The target is a phosphotyrosine protein phosphatase I domain-containing protein from Acalyptratae.

Target sequence: MKILFVCLGNTCRSPMAESVMEHLIQKHQLHDWHTDSAGLRDWNVGREPQGRAQHLLQQHGLKSRHLSRLITSQDFYDFDYILGMDSENLKELQQMANSLRPQPHCKILLLGSFLERKEDEIIPDPYFSQGMGGFHSAYLQINESCEAFVKKHRDDNNGS

Starting nanobody, numbered sequentially: QVQLQESGGGLVQPGGSLRLSCAASGTLFPVSTLGWYRQAPGKERELVASIAPDGITYYAESVEGRFTISRDNVKNTLYLQMNSLKPEDTAMYYCRDGFVDSWGQGTQVTVSS

Structure prediction before any mutation:
Amino acid sequence: MKILFVCLGNTCRSPMAESVMEHLIQKHQLHDWHTDSAGLRDWNVGREPQGRAQHLLQQHGLKSRHLSRLITSQDFYDFDYILGMDSENLKELQQMANSLRPQPHCKILLLGSFLERKEDEIIPDPYFSQGMGGFHSAYLQINESCEAFVKKHRDDNNGS
Amino acid sequence: QVQLQESGGGLVQPGGSLRLSCAASGTLFPVSTLGWYRQAPGKERELVASIAPDGITYYAESVEGRFTISRDNVKNTLYLQMNSLKPEDTAMYYCRDGFVDSWGQGTQVTVSS
């Protein structure tokens, strides 16, 4: 299973999601699973995750050394899932996929769509929020969504 | 395969203007985030300006208010209008299509002191 998390700048939401998923992969010994993250804008290319995102990851015993990168056409062929954070991410990702030939087989969804609660499926951009509250909320949504993703795809693989 | 060709570089006096062009081939131009990067001698390549498929632009702080990026999806051409040029703008300028991860060969801009 290869999973790409995508947000706008690749410094807040998507690196947190990558770090959470990497933790779950190791915790559940999913040795053939791989994860990465990318952005839809090139503003932060080459930068590490934003300080508030790193601080929050550290509070949960995690960290990220991810360097921001732009999503490329090759990603649509390399990953099984490309997971956006909000509706604008999803719209752009689908437009990119629709332009590619041959048509890629990756599934393009919201990360939050794996939650049962529809009101929580959008993970808002915390970048312009003051303090840590927006980052806390995004982390909780990301963590719960990643756990739901793992549970769903482990159950499917077991065939039961 | 996307090919990118820059043009419009040259020698200019401080305070002068230049317009860079980048001609692109390929069908992915309309969905690509396109950018201009520059590299001065002894420095790392840096993003100068970019334009998303929806037309939203980004400018490095050092050029904001002086440079204008634009795209023509009919002609598959990216532009950079550079006004009020300064000696520190001297660099090799590169066009990039970020979606297919493709670069042009560069065009030199030199602002005389």

All structures and binding effects here are computed predictions, not measurements.

## Variant 1

Q: Binder Leu28 rests against target Ser99 and Leu100, while binder Ser50 hydrogen-bonds to target Asp42. Would mutating leucine 28 to isoleucine and serine 50 to tyrosine outcompete the parent, the best design so far?

A: No, it is predicted to lose badly, so the parent stays. No reliable binding arrangement emerges. Tyrosine may be too large to replace serine's hydrogen bond, though either mutation could be responsible.

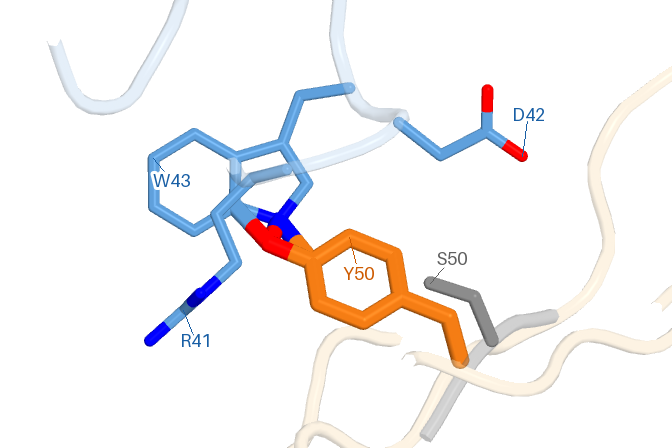
Serine 50 to tyrosine near target Arg41, Asp42 and Trp43, with old side chains gray, new ones orange and target residues blue. In every panel, a dashed line is a polar contact in that particular model; the text counts only contacts that most of the models share.

## Variant 2

Q: Binder Thr33 grazes target Leu40 and Asp42; binder Pro53 has no steady contact. Could threonine 33 to asparagine with proline 53 to alanine weaken the interaction?

A: Unlikely; predicted binding stays similar, and neither is kept. Asn33 only brushes target Leu40, Arg41, Asp42 and Leu70, and Ala53 makes no lasting contact.

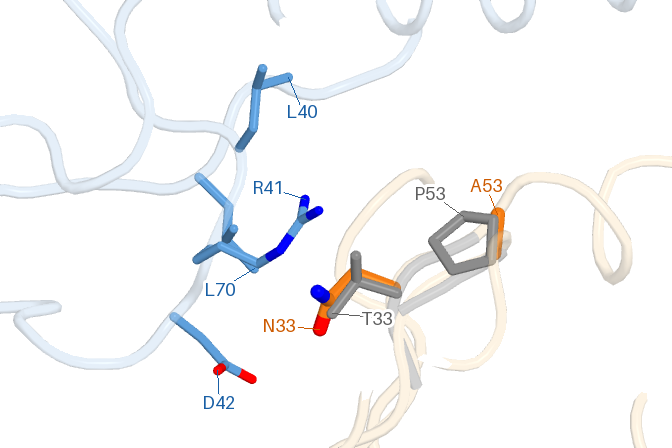
Threonine 33 to asparagine and proline 53 to alanine, with target Leu40, Asp42 and Leu70.

## Variant 3

Q: Binder Gly98 skims target Leu70, Ile71 and Thr72, and binder Asp101 grazes Thr72. Categorise glycine 98 to arginine with aspartate 101 to proline: affinity-enhancing, affinity-reducing or affinity-neutral.

A: Strongly affinity-reducing in the prediction, with no dependable placement. Arginine may crowd the interface, or proline may distort the CDR3 loop.

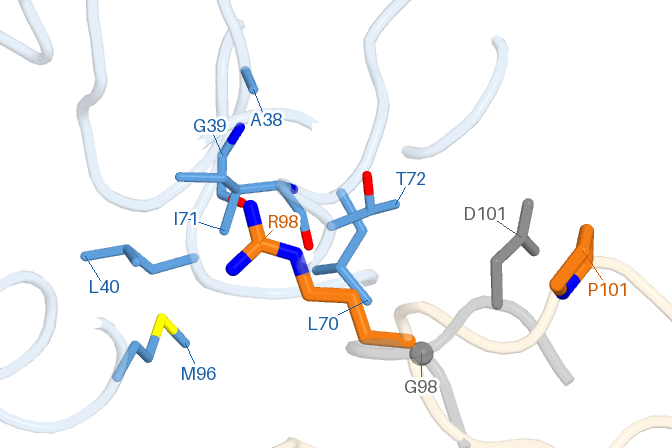
Glycine 98 to arginine and aspartate 101 to proline, overlaid on the parent's pose near target Leu70 and Thr72.

## Variant 4

Q: Binder Ala52 touches target Arg41; binder Phe99 contacts target Thr72, Ser73, Phe76, Met96 and Leu100. Would alanine 52 to tyrosine with phenylalanine 99 to leucine outcompete the parent?

A: Yes, plausibly it would, and it becomes the parent. Tyr52 keeps Arg41 and adds hydrogen bonds to target Asp42 and Trp43. Leu99 loses Phe76 and Leu100 but retains the backbone hydrogen bond to Ser73 and gains another. The added bonds may explain the gain, though neither mutation is tested alone.

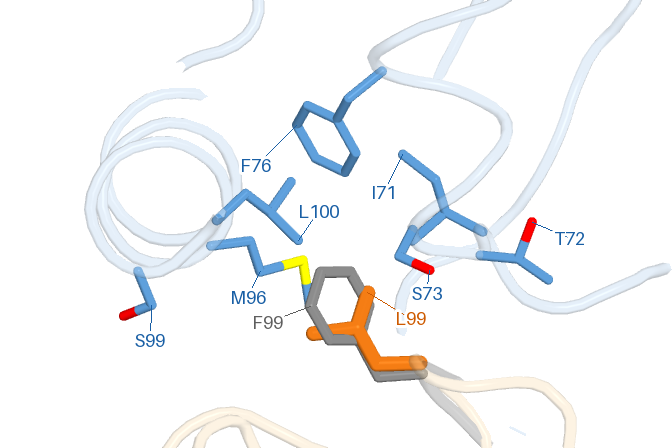
Phenylalanine 99 to leucine, with target Thr72, Ser73, Phe76 and Met96.

## Variant 5

Q: Binder Thr33 brushes target Leu40, Asp42 and Leu70, while binder Tyr52 engages target Arg41, Asp42 and Trp43. Could threonine 33 to arginine with tyrosine 52 to glutamine weaken the interaction?

A: Yes, it likely weakens it greatly, leaving the docking uncertain. Arginine may suit the nearby leucines poorly, and glutamine lacks tyrosine's ring and reach.

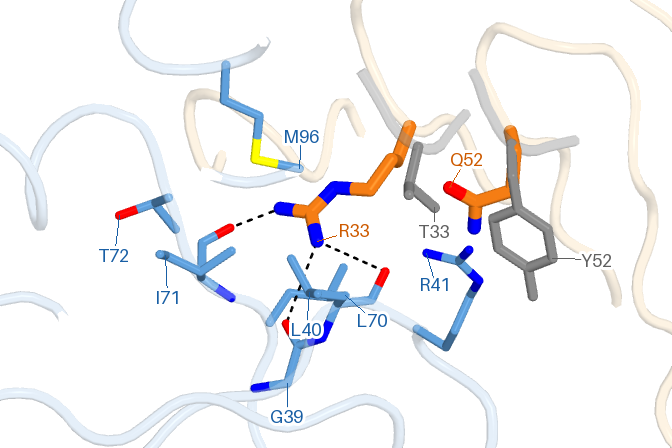
Threonine 33 to arginine and tyrosine 52 to glutamine, with target Leu40, Arg41 and Leu70.

## Variant 6

Q: Binder Tyr52 hydrogen-bonds to target Asp42 and Trp43; binder Gly98 skims target Leu70 through Thr72. How would you categorise tyrosine 52 to phenylalanine with glycine 98 to arginine?

A: Sharply affinity-reducing, as modelled, with no trustworthy complex. Phenylalanine lacks the hydrogen-bonding hydroxyl, but Arg98, shared with variant 3, could suffice to explain the loss.

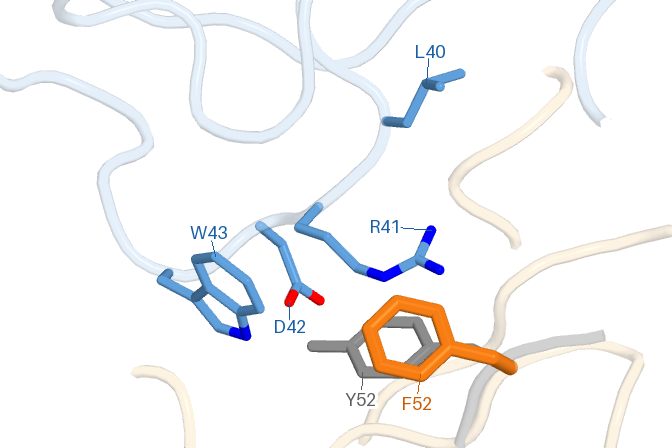
Tyrosine 52 to phenylalanine, overlaid on the parent's pose near target Asp42 and Trp43.

## Variant 7

Q: Binder Asp101 now sits against target Thr72. Would aspartate 101 to lysine outcompete the parent?

A: No, it is expected to lose heavily and finds no convincing position. A short, acidic side chain may matter here, although one contact hardly explains so large a drop.

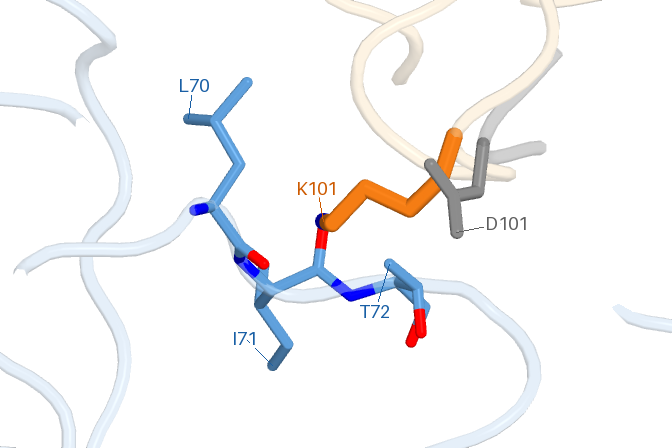
Aspartate 101 to lysine, overlaid on the parent's pose near target Thr72.

## Variant 8

Q: Binder Val31, in CDR1, leans on target Ser99. Could valine 31 to serine weaken the interaction?

A: Yes, probably by a lot, and the placement becomes unreliable. Small, polar serine presumably cannot supply valine's nonpolar packing.

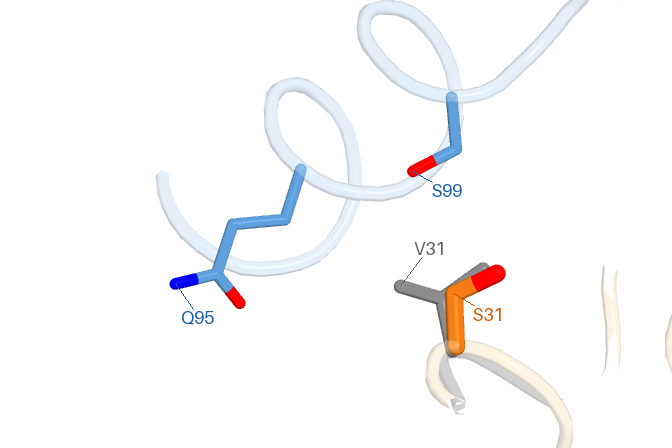
Valine 31 to serine, overlaid on the parent's pose near target Gln95 and Ser99.

## Variant 9

Q: Binder Val31 meets target Ser99, and binder Tyr58 lies against target Trp43. Categorise valine 31 to isoleucine with tyrosine 58 to isoleucine.

A: Predicted to be strongly affinity-reducing. The nanobody docks differently: Ile31 has no steady partner, and Ile58 meets target Glu92, Gln95 and Met96. Losing the aromatic pairing with Trp43 may contribute.

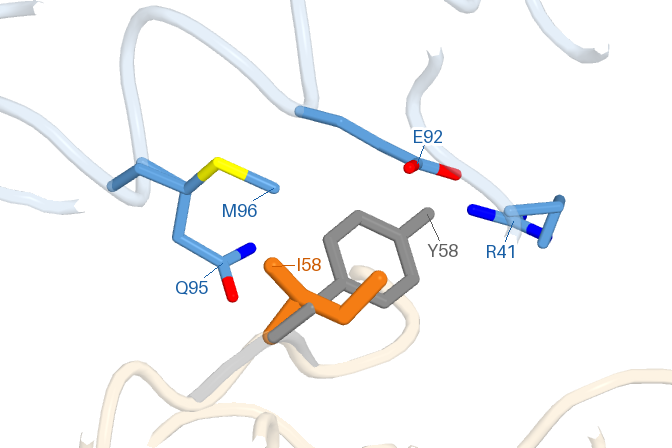
Tyrosine 58 to isoleucine, with the parent overlaid on the new pose near target Glu92, Gln95 and Met96.

## Variant 10

Q: Binder Val31 touches target Ser99; binder Leu99 nestles against target Thr72, Ser73 and Met96. Would valine 31 to threonine with leucine 99 to threonine outcompete the parent?

A: No, it plausibly falls far behind, with no well-defined complex. Both mutations add polarity where nonpolar packing seems useful.

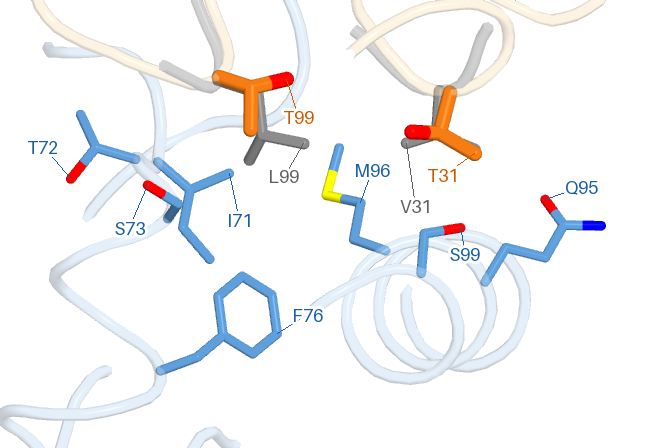
Valine 31 and leucine 99 to threonine, overlaid on the parent's pose near target Ser73, Met96 and Ser99.

## Variant 11

Q: Binder Thr33 only grazes target Leu40, Asp42 and Leu70. Could threonine 33 to isoleucine weaken the interaction?

A: Unlikely; it should strengthen it, and this becomes the parent. Ile33 fits against target Leu40, Leu70 and Met96, probably filling a hydrophobic patch that polar residues use poorly. The gain comes despite binder Asp54 nearing the like-charged target Glu92.

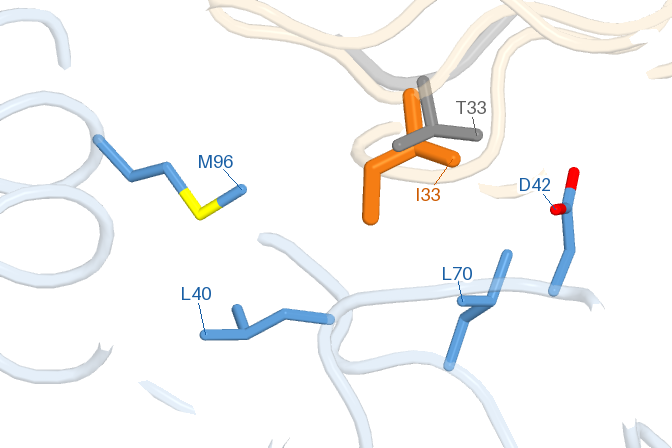
Threonine 33 to isoleucine, with target Leu40, Leu70 and Met96.

## Variant 12

Q: Binder Asp101 still contacts target Thr72. Is aspartate 101 to tyrosine affinity-enhancing, affinity-reducing or affinity-neutral?

A: Markedly affinity-reducing by prediction, with no credible docking. Like lysine, tyrosine adds bulk and removes the negative charge, and either could matter.

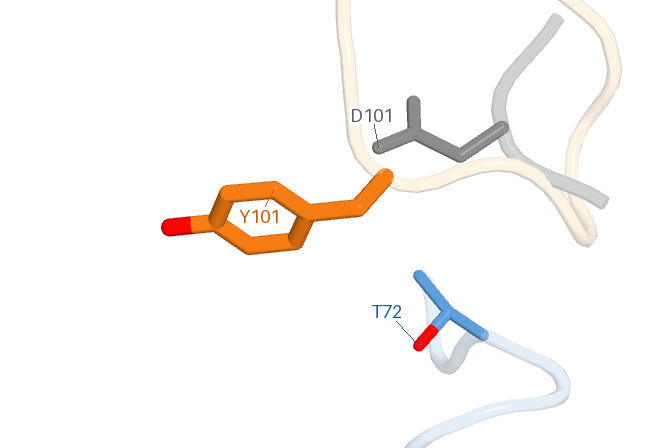
Aspartate 101 to tyrosine, beside target Thr72.

## Variant 13

Q: In CDR2, binder Pro53 brushes target Glu92, and binder Ile56 has no steady contact. Would proline 53 to serine with isoleucine 56 to valine outcompete the parent?

A: Yes, it is predicted to, and both are carried forward. Ser53 grazes target Glu92 and Gln95; Val56 gains no partner. Binder Asp54 loses both its salt bridge to target Arg41 and its unfavorable closeness to Glu92. These contacts do not clearly explain the gain.

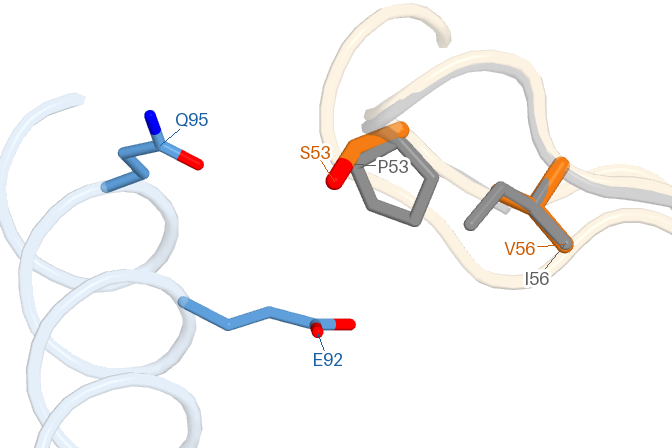
Proline 53 to serine and isoleucine 56 to valine, with target Glu92 and Gln95.

## Variant 14

Q: Binder Tyr58 rests on target Trp43. Could tyrosine 58 to leucine weaken the interaction?

A: Yes, it likely weakens it considerably. Leu58 still touches Trp43, suggesting that contact alone is insufficient and that tyrosine's broad ring or its hydroxyl matters.

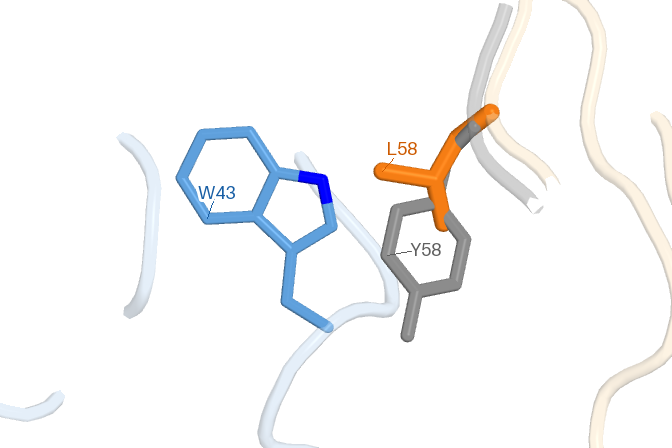
Tyrosine 58 to leucine, beside target Trp43.

## Variant 15

Q: Binder Ser50 hydrogen-bonds to target Asp42; binder Ser53 skims target Glu92 and Gln95. Categorise serine 50 to asparagine with serine 53 to histidine.

A: Heavily affinity-reducing, as computed. Asn50 keeps the bond, and His53 hydrogen-bonds to Glu92 and Gln95. However, the nanobody shifts, parting its Leu28, Ile33 and Leu47 from target Ser99, Leu40 and Asp42, respectively. That lost packing probably outweighs the new bonds.

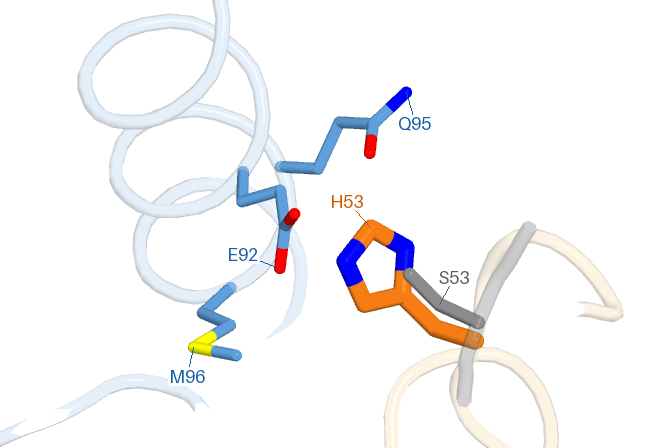
Serine 53 to histidine, with target Glu92, Gln95 and Met96.

## Variant 16

Q: Binder Gly98 lightly touches target Leu70, Ile71 and Thr72. Would glycine 98 to isoleucine outcompete the parent?

A: No, it should lose by a wide margin, and its placement is unresolved. Together with the arginine variants, this suggests little room for a side chain, or a need for glycine's flexibility.

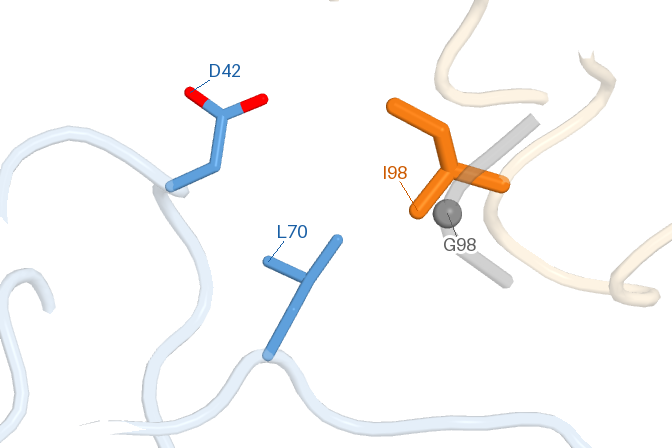
Glycine 98 to isoleucine, with target Asp42 and Leu70.

## Variant 17

Q: Binder Ser50 bonds to target Asp42, and binder Ser53 lies near target Glu92 and Gln95. Could serine 50 to tyrosine with serine 53 to arginine weaken the interaction?

A: Yes, a severe loss is predicted, with no dependable arrangement. Arginine could in principle pair with Glu92, but either bulky replacement may cause crowding.

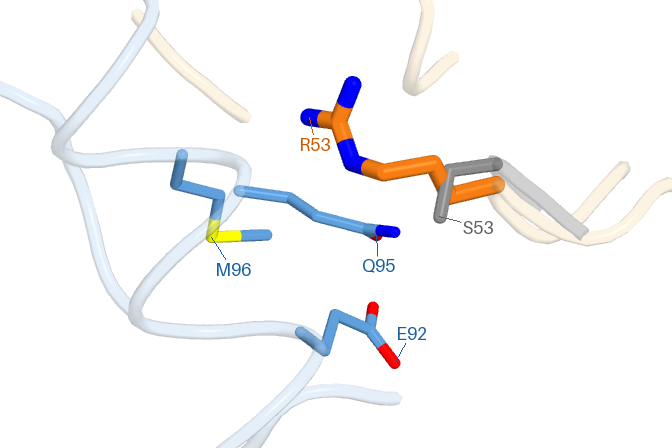
Serine 53 to arginine, overlaid on the parent's pose near target Glu92 and Gln95.

## Variant 18

Q: Binder Tyr52 engages target Arg41, Asp42 and Trp43; binder Ser53 brushes target Glu92 and Gln95. Categorise tyrosine 52 to threonine with serine 53 to leucine.

A: Expected to be strongly affinity-reducing, with the docking unsettled. Threonine is probably too short for tyrosine's bonds, and leucine may suit its polar neighbors poorly.

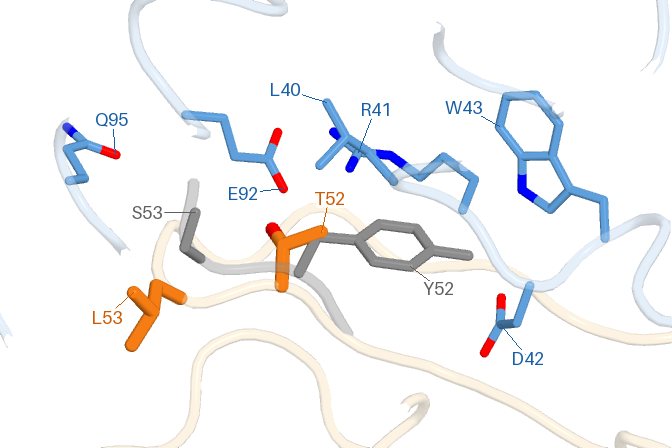
Tyrosine 52 to threonine and serine 53 to leucine, overlaid on the parent's pose near target Asp42, Trp43 and Glu92.

## What the target wants

Variant 13 is the best design, with a confidently modelled interface and far better predicted binding than the start. It carries Ile33, Tyr52, Ser53, Val56 and Leu99.

Final sequence: QVQLQESGGGLVQPGGSLRLSCAASGTLFPVSILGWYRQAPGKERELVASIYSDGVTYYAESVEGRFTISRDNVKNTLYLQMNSLKPEDTAMYYCRDGLVDSWGQGTQVTVSS

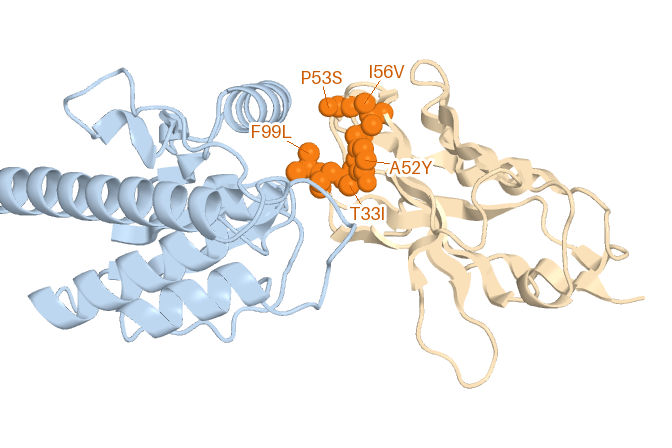
The final complex, with the target pale blue, the binder pale orange and mutated side chains as orange spheres.

The predictions favor nonpolar binder residues around target Met96: Ile33, which also reaches Leu40 and Leu70; Val31, now against Gln95 and Met96; and Leu99, whose backbone bonds to Ser73. Binder Leu28 covers target Ser99 and Leu100.

At the target's Arg41 to Trp43 loop, they favor a small hydrogen-bonding residue at binder position 50 and tyrosines at 52 and 58, with framework Leu47 resting against Asp42. Near target Thr72, they favor keeping binder Gly98 and Asp101.

They disfavor polar replacements at binder position 31, and bulk at 98 and 101. Larger residues at 50 and 53 also look risky, though these are tested only in pairs. Extra hydrogen bonds appear not to pay when they come at the cost of existing packing.